# Varying a nanobody against a probable Fe(2+)-trafficking protein

Target, a probable Fe(2+)-trafficking protein from bacteria: MTEQSQDRIVFCQKFQKKLPGLTQPPLPGELGMRIFEHISYQAWQEWRTEQTKIINELKLKVFEKSAQDTLQQHLQKFLFENAKTIFDDKANS

Starting nanobody binder, numbered sequentially along the chain: EVQLVESGGGLVQAGESLRLSCAASGSSSPINEWGWYRQPPGKQREGVAAISSYGSTYYAESVKGRFAISKANAKNTVYLQMNSLRPEDTAVYYCKVLIEGDFYWGQGTQVTVSS

Folding the sequences together gives this model.
């Protein structure tokens, strides 16, 4: 169940601010935990809409490995392209 | 307030090992990523190693195979195991953390490697 949690606030890496998070990891494994801890409900819902567009536009057969790889690549870019890493610009103080 | 306390620096001979520690306190939010930087004499600060909250690690090319970063979540502490030290590893080593889009720095610990 990936519903919005009113009691759980995360710092959303897509929007770079505190927003309501998910109630549980939306995917299994390390990626699911990363999304659960760092991505807001709003950002996840926007990804679900974008995912549907990508599937339709590229005519992806979602059970195929190549389609799954394509969707995962788009997912990571969509959710995390604004994410900061420890080696980002403030390191040069 | 977030505080980072580094320890484990010192004077060693080339080829020896040191283990740096950095304990974090004062944060009400989870730490997203831990890292180590160093500033060699007369040079700009440079990244050394990083570890994400999910265990993914990153290393500067100059330290790959010799240094290992790890963390102990229960102690809110990150470590840098430095093996096969060389004189060019001489630097002030800084702990850095990422919390909610902001970076926090430790005060640094001196590592000196004599030949």
């Amino acid at each position: 169940m990936t519903e919005q949690s009113q009691d759980r606030i995360v710092f959303c890496q897509k929007f770079q601010k505190k927003l309501p998070g998910l109630t549980q990891p939306p995917l299994p494994g390390e990626l699911g935990m990363r999304i659960f801890e760092h991505i807001s409900y709003q950002a996840w819902q926007e990804w679900r809409t974008e995912q549907t567009k990508i599937i339709n536009e590229l005519k992806l057969k979602v059970f195929e490995k190549s389609a799954q790889d394509t969707l995962q690549q788009h997912l990571q870019k969509f959710l995390f392209e604004n994410a900061k890493t420890i080696f980002d610009d403030k390191a040069n103080s | 307030e977030v505080q980072l306390v580094e320890s484990g620096g010192g004077l060693v001979q080339a080829g020896e090992s040191l283990r740096l520690s950095c304990a974090a306190s004062g944060s009400s939010s989870p730490i997203n990523e831990w890292g180590w930087y160093r500033q060699p004499p007369g040079k700009q600060r440079e990244g050394v190693a990083a570890i994400s909250s999910y265990g993914s690690t990153y290393y500067a090319e100059s330290v790959k195979g010799r240094f290992a970063i790890s963390k102990a979540n229960a102690k809110n502490t990150v470590y840098l195991q430095m093996n096969s030290l060389r004189p060019e590893d001489t630097a002030v080593y800084y702990c850095k953390v990422l919390i909610e889009g902001d970076f926090y720095w430790g005060q640094g610990t001196q590592v000196t490697v004599s030949s």

None of these binders has been made or assayed, and all structures and binding effects are computed predictions.

## 1. Y54S+K96Y

Y54S+K96Y is predicted to bind more weakly than the starting design, which is the first baseline. The binder's Y54, in CDR2, lies against the target's helical residues M33, R34, E37 and H38, hydrogen bonding to H38 and nearby backbone. In CDR3, K96 hydrogen bonds to the backbone of I86 in a target loop. Serine is too short to cover the helix, and tyrosine lacks lysine's flexible, charged tip. Either could matter, but the variant has no reliable bound structure to inspect.

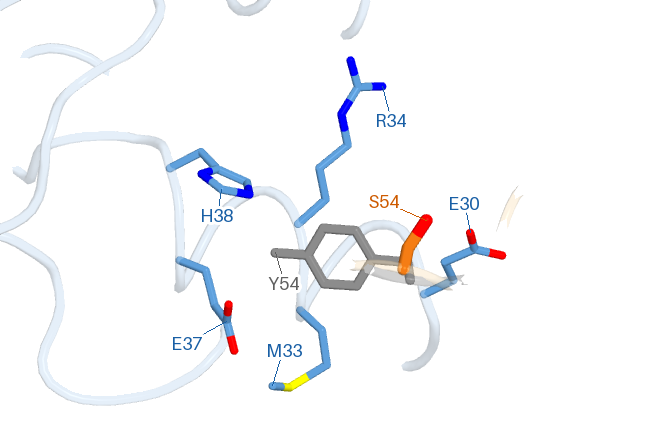
Y54S laid onto the earlier pose near target E30, M33, R34, E37 and H38, with the old side chain gray, the new one orange and target residues blue. These views use one predicted model apiece and draw its polar contacts as dashes; a bond that most other predictions lack is treated as absent in the text.

## 2. Y54H+Y58V

With Y54H+Y58V, predicted binding is essentially unchanged, and the baseline stays. The binder's H54 trades tyrosine's broad helix contact for a hydrogen bond to target E37, while V58 in CDR2 touches target F87 as Y58 did. In CDR1, E33 gains contact with target T85, and N32 stops packing against H38. Neither tyrosine appears essential.

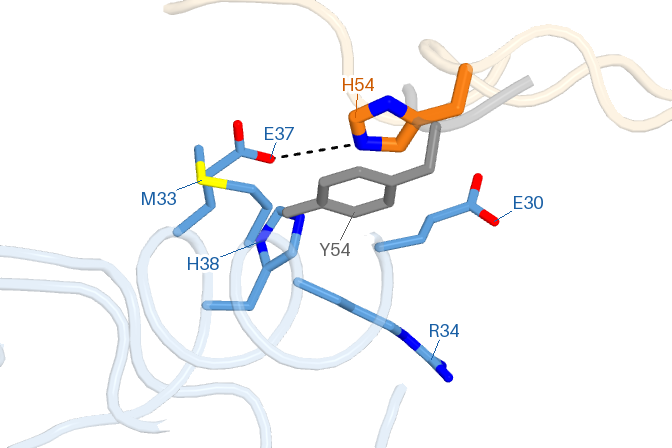
Y54H beside target E30, M33, R34, E37 and H38.

## 3. S29L+N32T+G55D+E100Q

S29L+N32T+G55D+E100Q ranks lower and is set aside. In the baseline, the binder's S29 and G55 have no lasting target contact, N32 hydrogen bonds to target H38, and E100 in CDR3 rests on target F11 while forming a salt bridge with K18. Neutral glutamine cannot keep that charge pairing. This is a plausible cost, though the model cannot place the variant confidently and the other replacements may contribute.

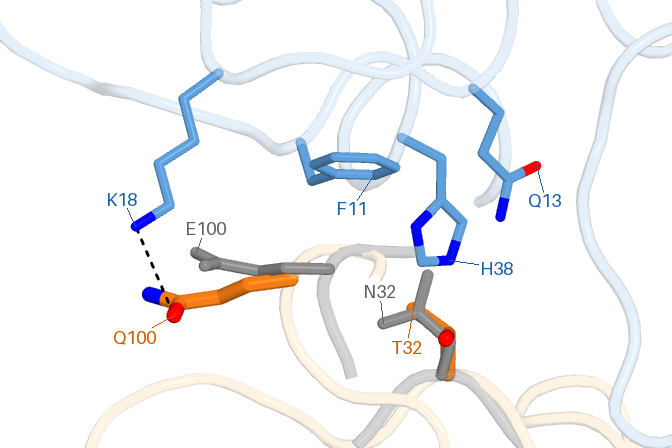
E100Q and N32T with target F11, Q13, K18 and H38.

## 4. N32S+Y54H

N32S+Y54H is predicted to be tolerated, with no clear gain, so it is not adopted. The binder's shorter S32 only grazes target Q13 and H38, giving up asparagine's hydrogen bond. H54 now leans on target E30 and R34, and binder E33 again picks up T85. The N32 bond therefore seems dispensable in this setting.

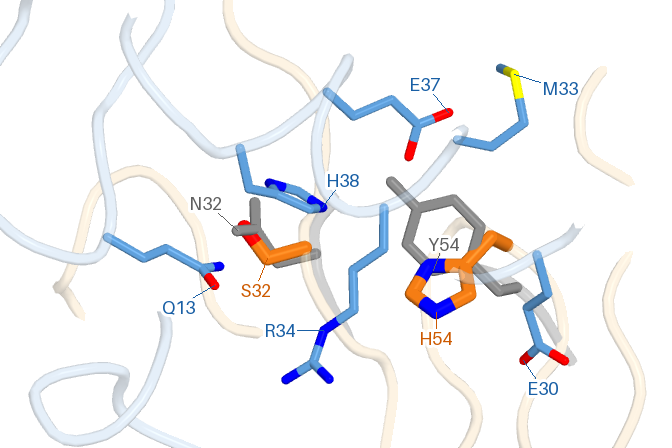
Y54H and N32S with target Q13, E30, M33, R34, E37 and H38.

## 5. N32G+G35T+A50M+E100Y

Predicted binding is reduced for N32G+G35T+A50M+E100Y, and the starting design remains the baseline. There, the binder's G35 skims target I86, and A50 sits against I86 and F87. Threonine and methionine add bulk where space may be scarce. Meanwhile, G32 cannot reproduce the side-chain bond to target H38, nor Y100 the salt bridge to K18. No dependable pose emerges to separate these effects.

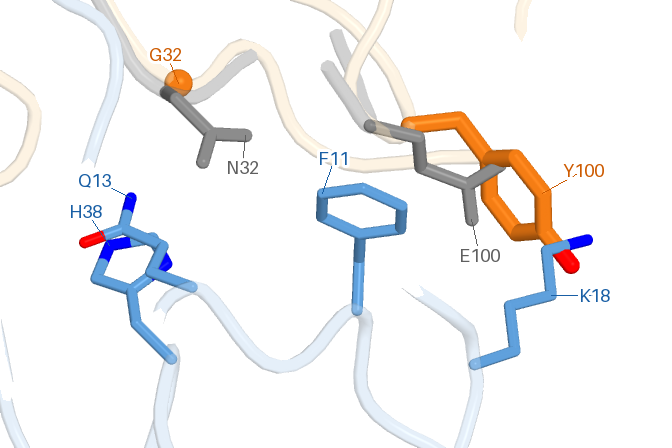
E100Y and N32G laid onto the earlier pose near target F11, Q13, K18 and H38.

## 6. P30I+N32S+Y54H+Y58V

P30I+N32S+Y54H+Y58V is predicted to bind more tightly and becomes the baseline. The binder's P30, in CDR1, had no steady contact, whereas I30 reaches target E37. S32 brushes target Q13 and H38, H54 rests on R34, V58 stays on F87, and binder E33 adds contact with T85.

The other three replacements made little difference in variants 2 and 4, which points toward P30I, although it is not tested alone. Isoleucine offers more nonpolar surface and releases proline's constraint on the backbone, which may let CDR1 settle against the target.

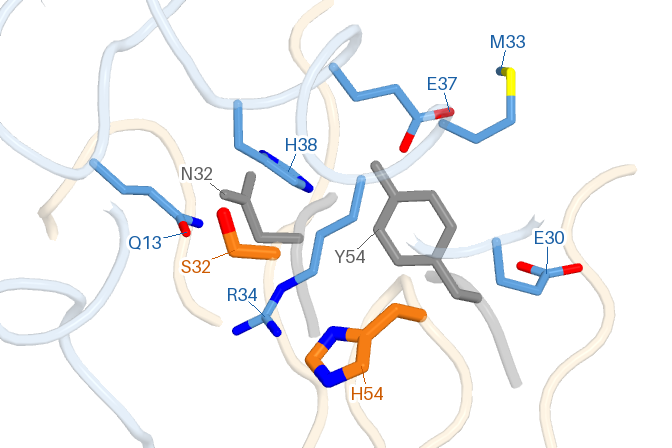
Y54H and N32S among target Q13, E30, M33, R34, E37 and H38.

## 7. W34M+V58H

W34M+V58H improves predicted binding, and both replacements carry forward. The binder's M34, in CDR1, is as marginal a contact for target I86 as tryptophan was, and H58 takes over valine's place against F87. In CDR3, F103 gains contact with target A91. These small differences do not clearly explain the gain or show which replacement supplies it.

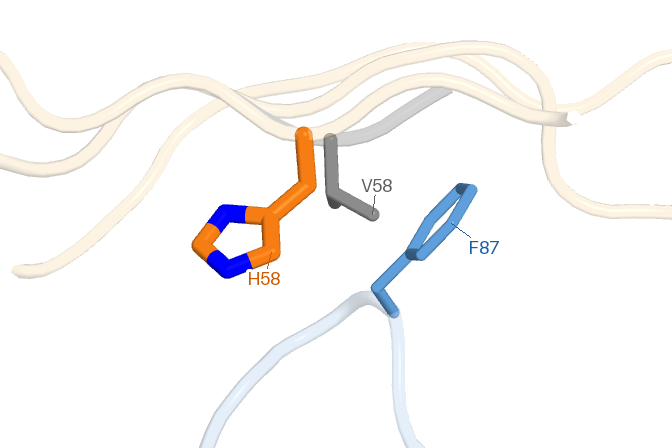
V58H next to target F87.

## 8. L98K+G101R

L98K+G101R is predicted to be severely damaging and is dropped. Both positions lie in the binder's CDR3 and meet target K84, L98 by packing and G101 through a backbone hydrogen bond. The replacements bring positive charges toward that lysine, so repulsion is a reasonable suspect. Losing glycine may also strain the loop. Without a credible bound model, both explanations remain inferences.

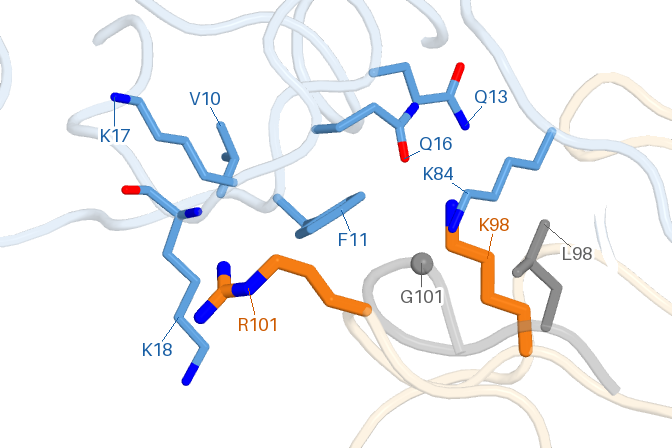
G101R and L98K laid onto the earlier pose near target F11, Q13, Q16, K18 and K84.

## 9. I30S+S53H+H58T+F103T

I30S+S53H+H58T+F103T ranks far lower, leaving variant 7 as the baseline. In that design, the binder's I30 lies on target E37 and H38, S53 in CDR2 hydrogen bonds to H38, H58 meets F87, and F103 covers K84, T85, I86 and A91. The variant shrinks three packing side chains and enlarges a small hydrogen bonding one. Lost coverage and crowding could both contribute, but its placement on the target is uncertain.

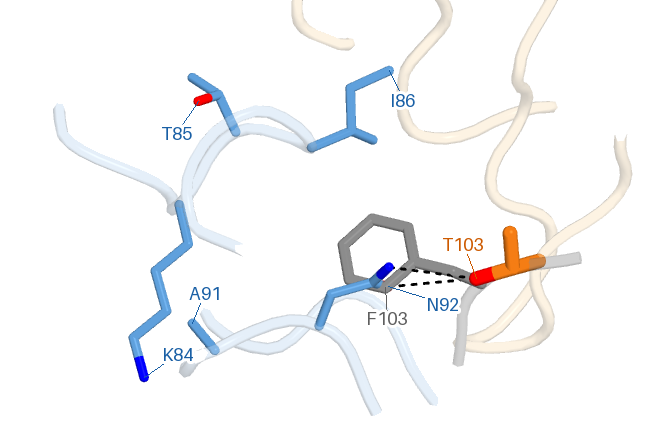
F103T with target K84, T85, I86, A91 and N92.

## 10. E33N+Y59S+L98I+F103L

E33N+Y59S+L98I+F103L is predicted to bind much more weakly and is not kept. The binder's E33 lies along target T85 and I86 and hydrogen bonds to the I86 backbone, which the shorter asparagine may not reach. I98 and L103 stay hydrophobic but present different shapes to the loop around target K84. Binder Y59, in CDR2, had only a glancing contact with F87. The model finds no convincing pose, so the cause cannot be narrowed down.

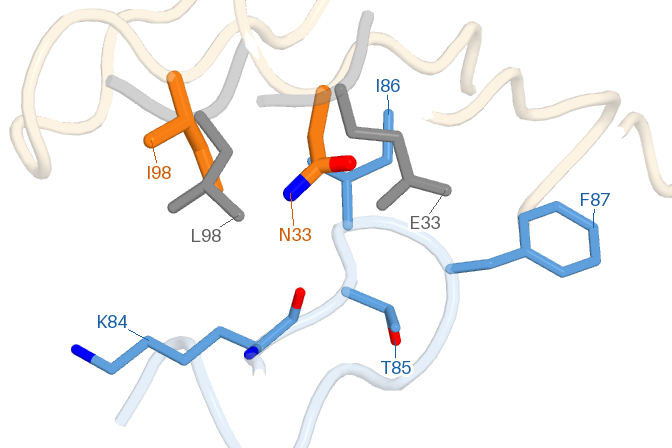
E33N and L98I laid onto the earlier pose near target K84, T85, I86 and F87.

## 11. K96F+F103S

Predicted binding falls sharply with K96F+F103S, so the baseline holds. The binder's K96 hydrogen bonds to target N92 and the I86 backbone, and a phenylalanine side chain can do neither. S103 also removes the ring that covers target K84 through I86. The variant yields no trustworthy complex, but an aromatic ring at 96 apparently does not make up for these losses.

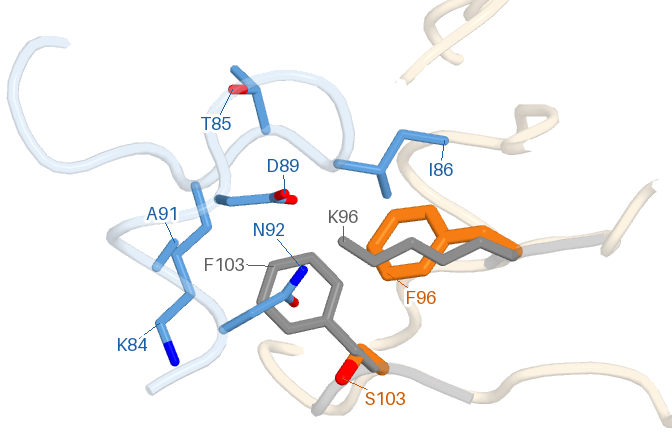
F103S and K96F laid onto the earlier pose near target K84, T85, I86, A91 and N92.

## 12. H58V+Y59Q

H58V+Y59Q is predicted to be advantageous and becomes the new baseline. The binder's V58 keeps the contact with target F87, while Q59 loses tyrosine's faint touch there. The notable change is in CDR1, where I30 leaves target E37 and settles on the strand residues I9, V10 and F11. That hydrophobic patch suits isoleucine better than glutamate does and may account for the gain, though how the CDR2 replacements cause the shift is unclear.

Valine's return also suggests that histidine at 58 was not needed, at least alongside Q59.

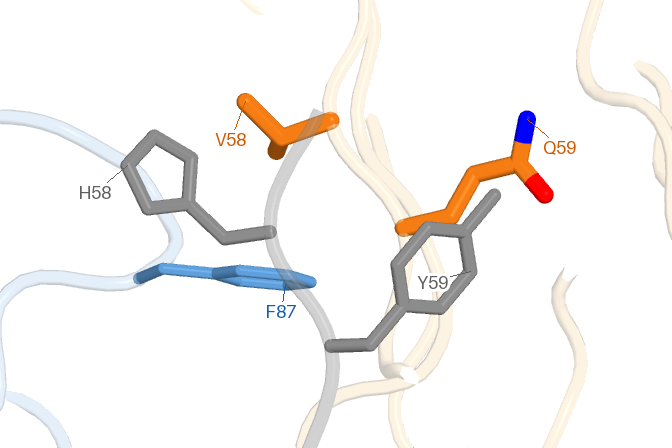
H58V and Y59Q with target F87.

## 13. S28Y+V58I

S28Y+V58I leaves predicted binding about level, and neither replacement is retained. The binder's S28, in CDR1, just brushes target K18, and the larger Y28 finds no stable partner. I58 meets target F87 as valine does. Extra bulk seems to bring little when it reaches no new surface.

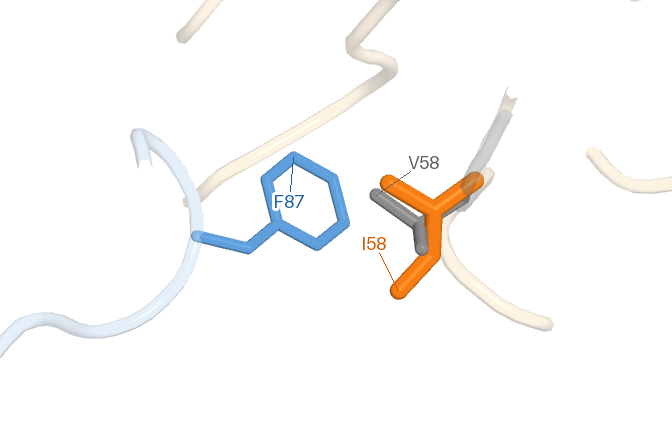
V58I next to target F87.

## 14. I30P+H54Y

I30P+H54Y, which restores two starting residues, is predicted to bind far more weakly and is discarded. The baseline's I30 contacts target I9, V10, F11 and K18, but P30 touches E37 instead. The baseline's H54 spans target M33, R34, E37 and H38 and hydrogen bonds to H38, while Y54 keeps only R34. Contact thins on both the strands and the helix, and the loss cannot be assigned to either replacement alone.

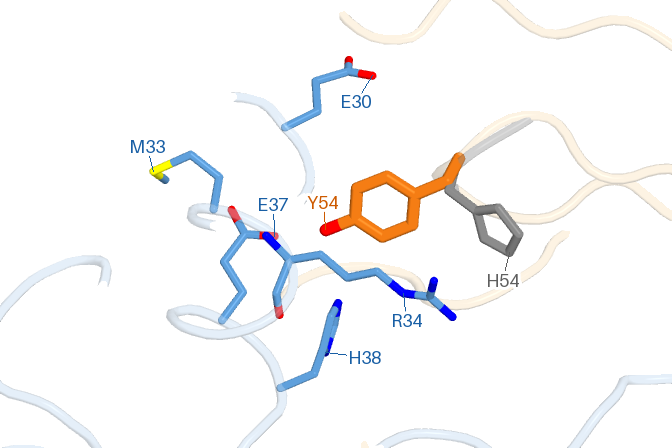
H54Y near target E30, M33, R34, E37 and H38, with the old binder laid onto the new pose.

## 15. A50Y+V58M+K96I+L98V

A50Y+V58M+K96I+L98V ranks well below the baseline and goes no further. All four binder positions face the target loop from K84 to F87. Y50 puts a large ring where alanine fits against I86 and F87, and M58 lengthens the side chain beside F87. I96 cannot make lysine's hydrogen bond to the I86 backbone, and V98 has less reach toward K84. No binding mode is well supported, so these remain candidate causes.

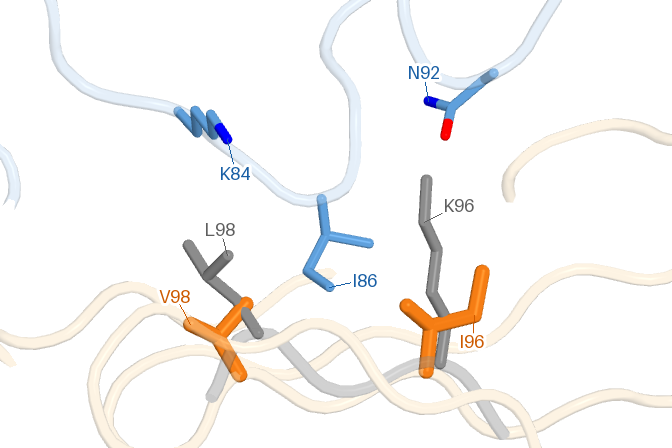
K96I and L98V laid onto the earlier pose near target K84, I86 and N92.

## 16. S56E+V97I+L98H+E100W

S56E+V97I+L98H+E100W greatly reduces predicted binding, and the baseline is kept. The binder's S56, in CDR2, hydrogen bonds to target E30, so glutamate here could set like charges together. W100 forfeits the salt bridge to target K18, and H98 offers K84 a polar ring in place of leucine. Binder V97 only skirts target I86. With the complex unresolved, unfavorable charge changes are a plausible but unconfirmed explanation.

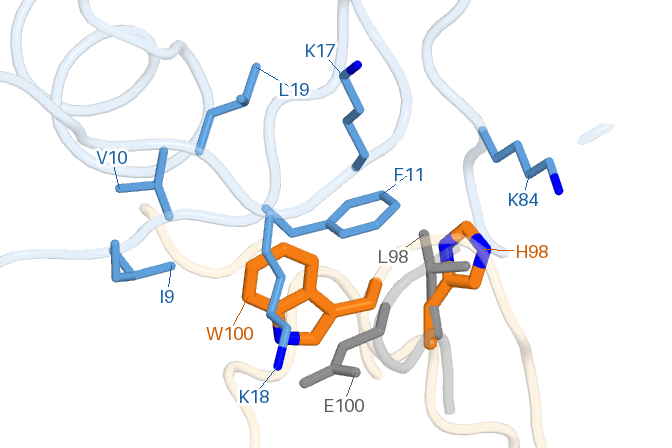
E100W and L98H laid onto the earlier pose near target I9, V10, F11, K18 and K84.

## 17. H54Y+V58F

H54Y+V58F is predicted to be strongly damaging and is not adopted. The binder's Y54 still looks well connected, lying on target E30, M33 and R34 and hydrogen bonding to R34 and, through backbone, to E37. Binder S53 gains a bond to E37, and F58 contacts F87. However, position 54 loses target H38, and I30 comes away from I9, V10 and F11.

Variant 14 also combines Y54 with loss of this strand contact. The larger rings may shift the binder off the hydrophobic patch, a cost that new hydrogen bonds apparently do not repay.

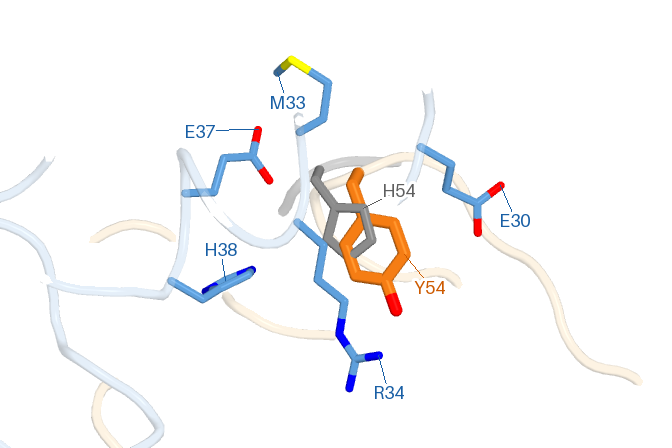
H54Y beside target E30, M33, R34, E37 and H38.

## What the predictions favor

The best design is variant 12, which carries P30I+N32S+W34M+Y54H+Y58V+Y59Q. It has a confidently modelled interface and is predicted to bind far more tightly than the start.

Final sequence: EVQLVESGGGLVQAGESLRLSCAASGSSSIISEMGWYRQPPGKQREGVAAISSHGSTVQAESVKGRFAISKANAKNTVYLQMNSLRPEDTAVYYCKVLIEGDFYWGQGTQVTVSS

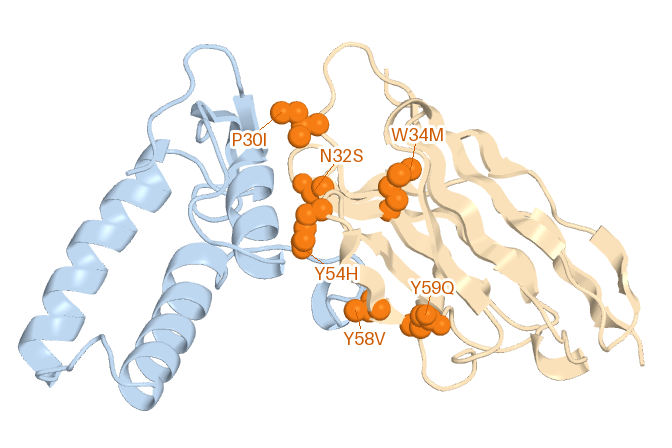
The final complex, with the target pale blue, the binder pale orange and side chains that differ from the start as orange spheres.

On the target's strands, the predictions favor a branched hydrophobic residue, binder I30, against I9, V10 and F11, together with the acidic E100 paired with K18. On the helix, they favor compact polar side chains: the binder's S53 and H54 bond to target H38, and S56 to E30. Tyrosine at 54 is comparable to histidine early on, but accompanies large predicted losses once I30 can reach the strands.

The target loop from K84 to F87 calls for both hydrogen bonding and close packing. The binder's E33, framework Y37 and K96 bond to the I86 backbone, while L98 and F103 supply nonpolar cover and G101 bonds to K84 through its own backbone. A small A50 fits against I86 and F87. Position 58 is more permissive, with valine sufficient for the F87 contact.

The predictions argue against positive charge facing target K84, negative charge facing E30, added bulk at binder position 50, and loss of K96, L98, E100 or F103. Because replacements always came in groups, these cautions are inferred from patterns across variants. Above all, the models favor a binder that holds the strands, helix and loop at the same time.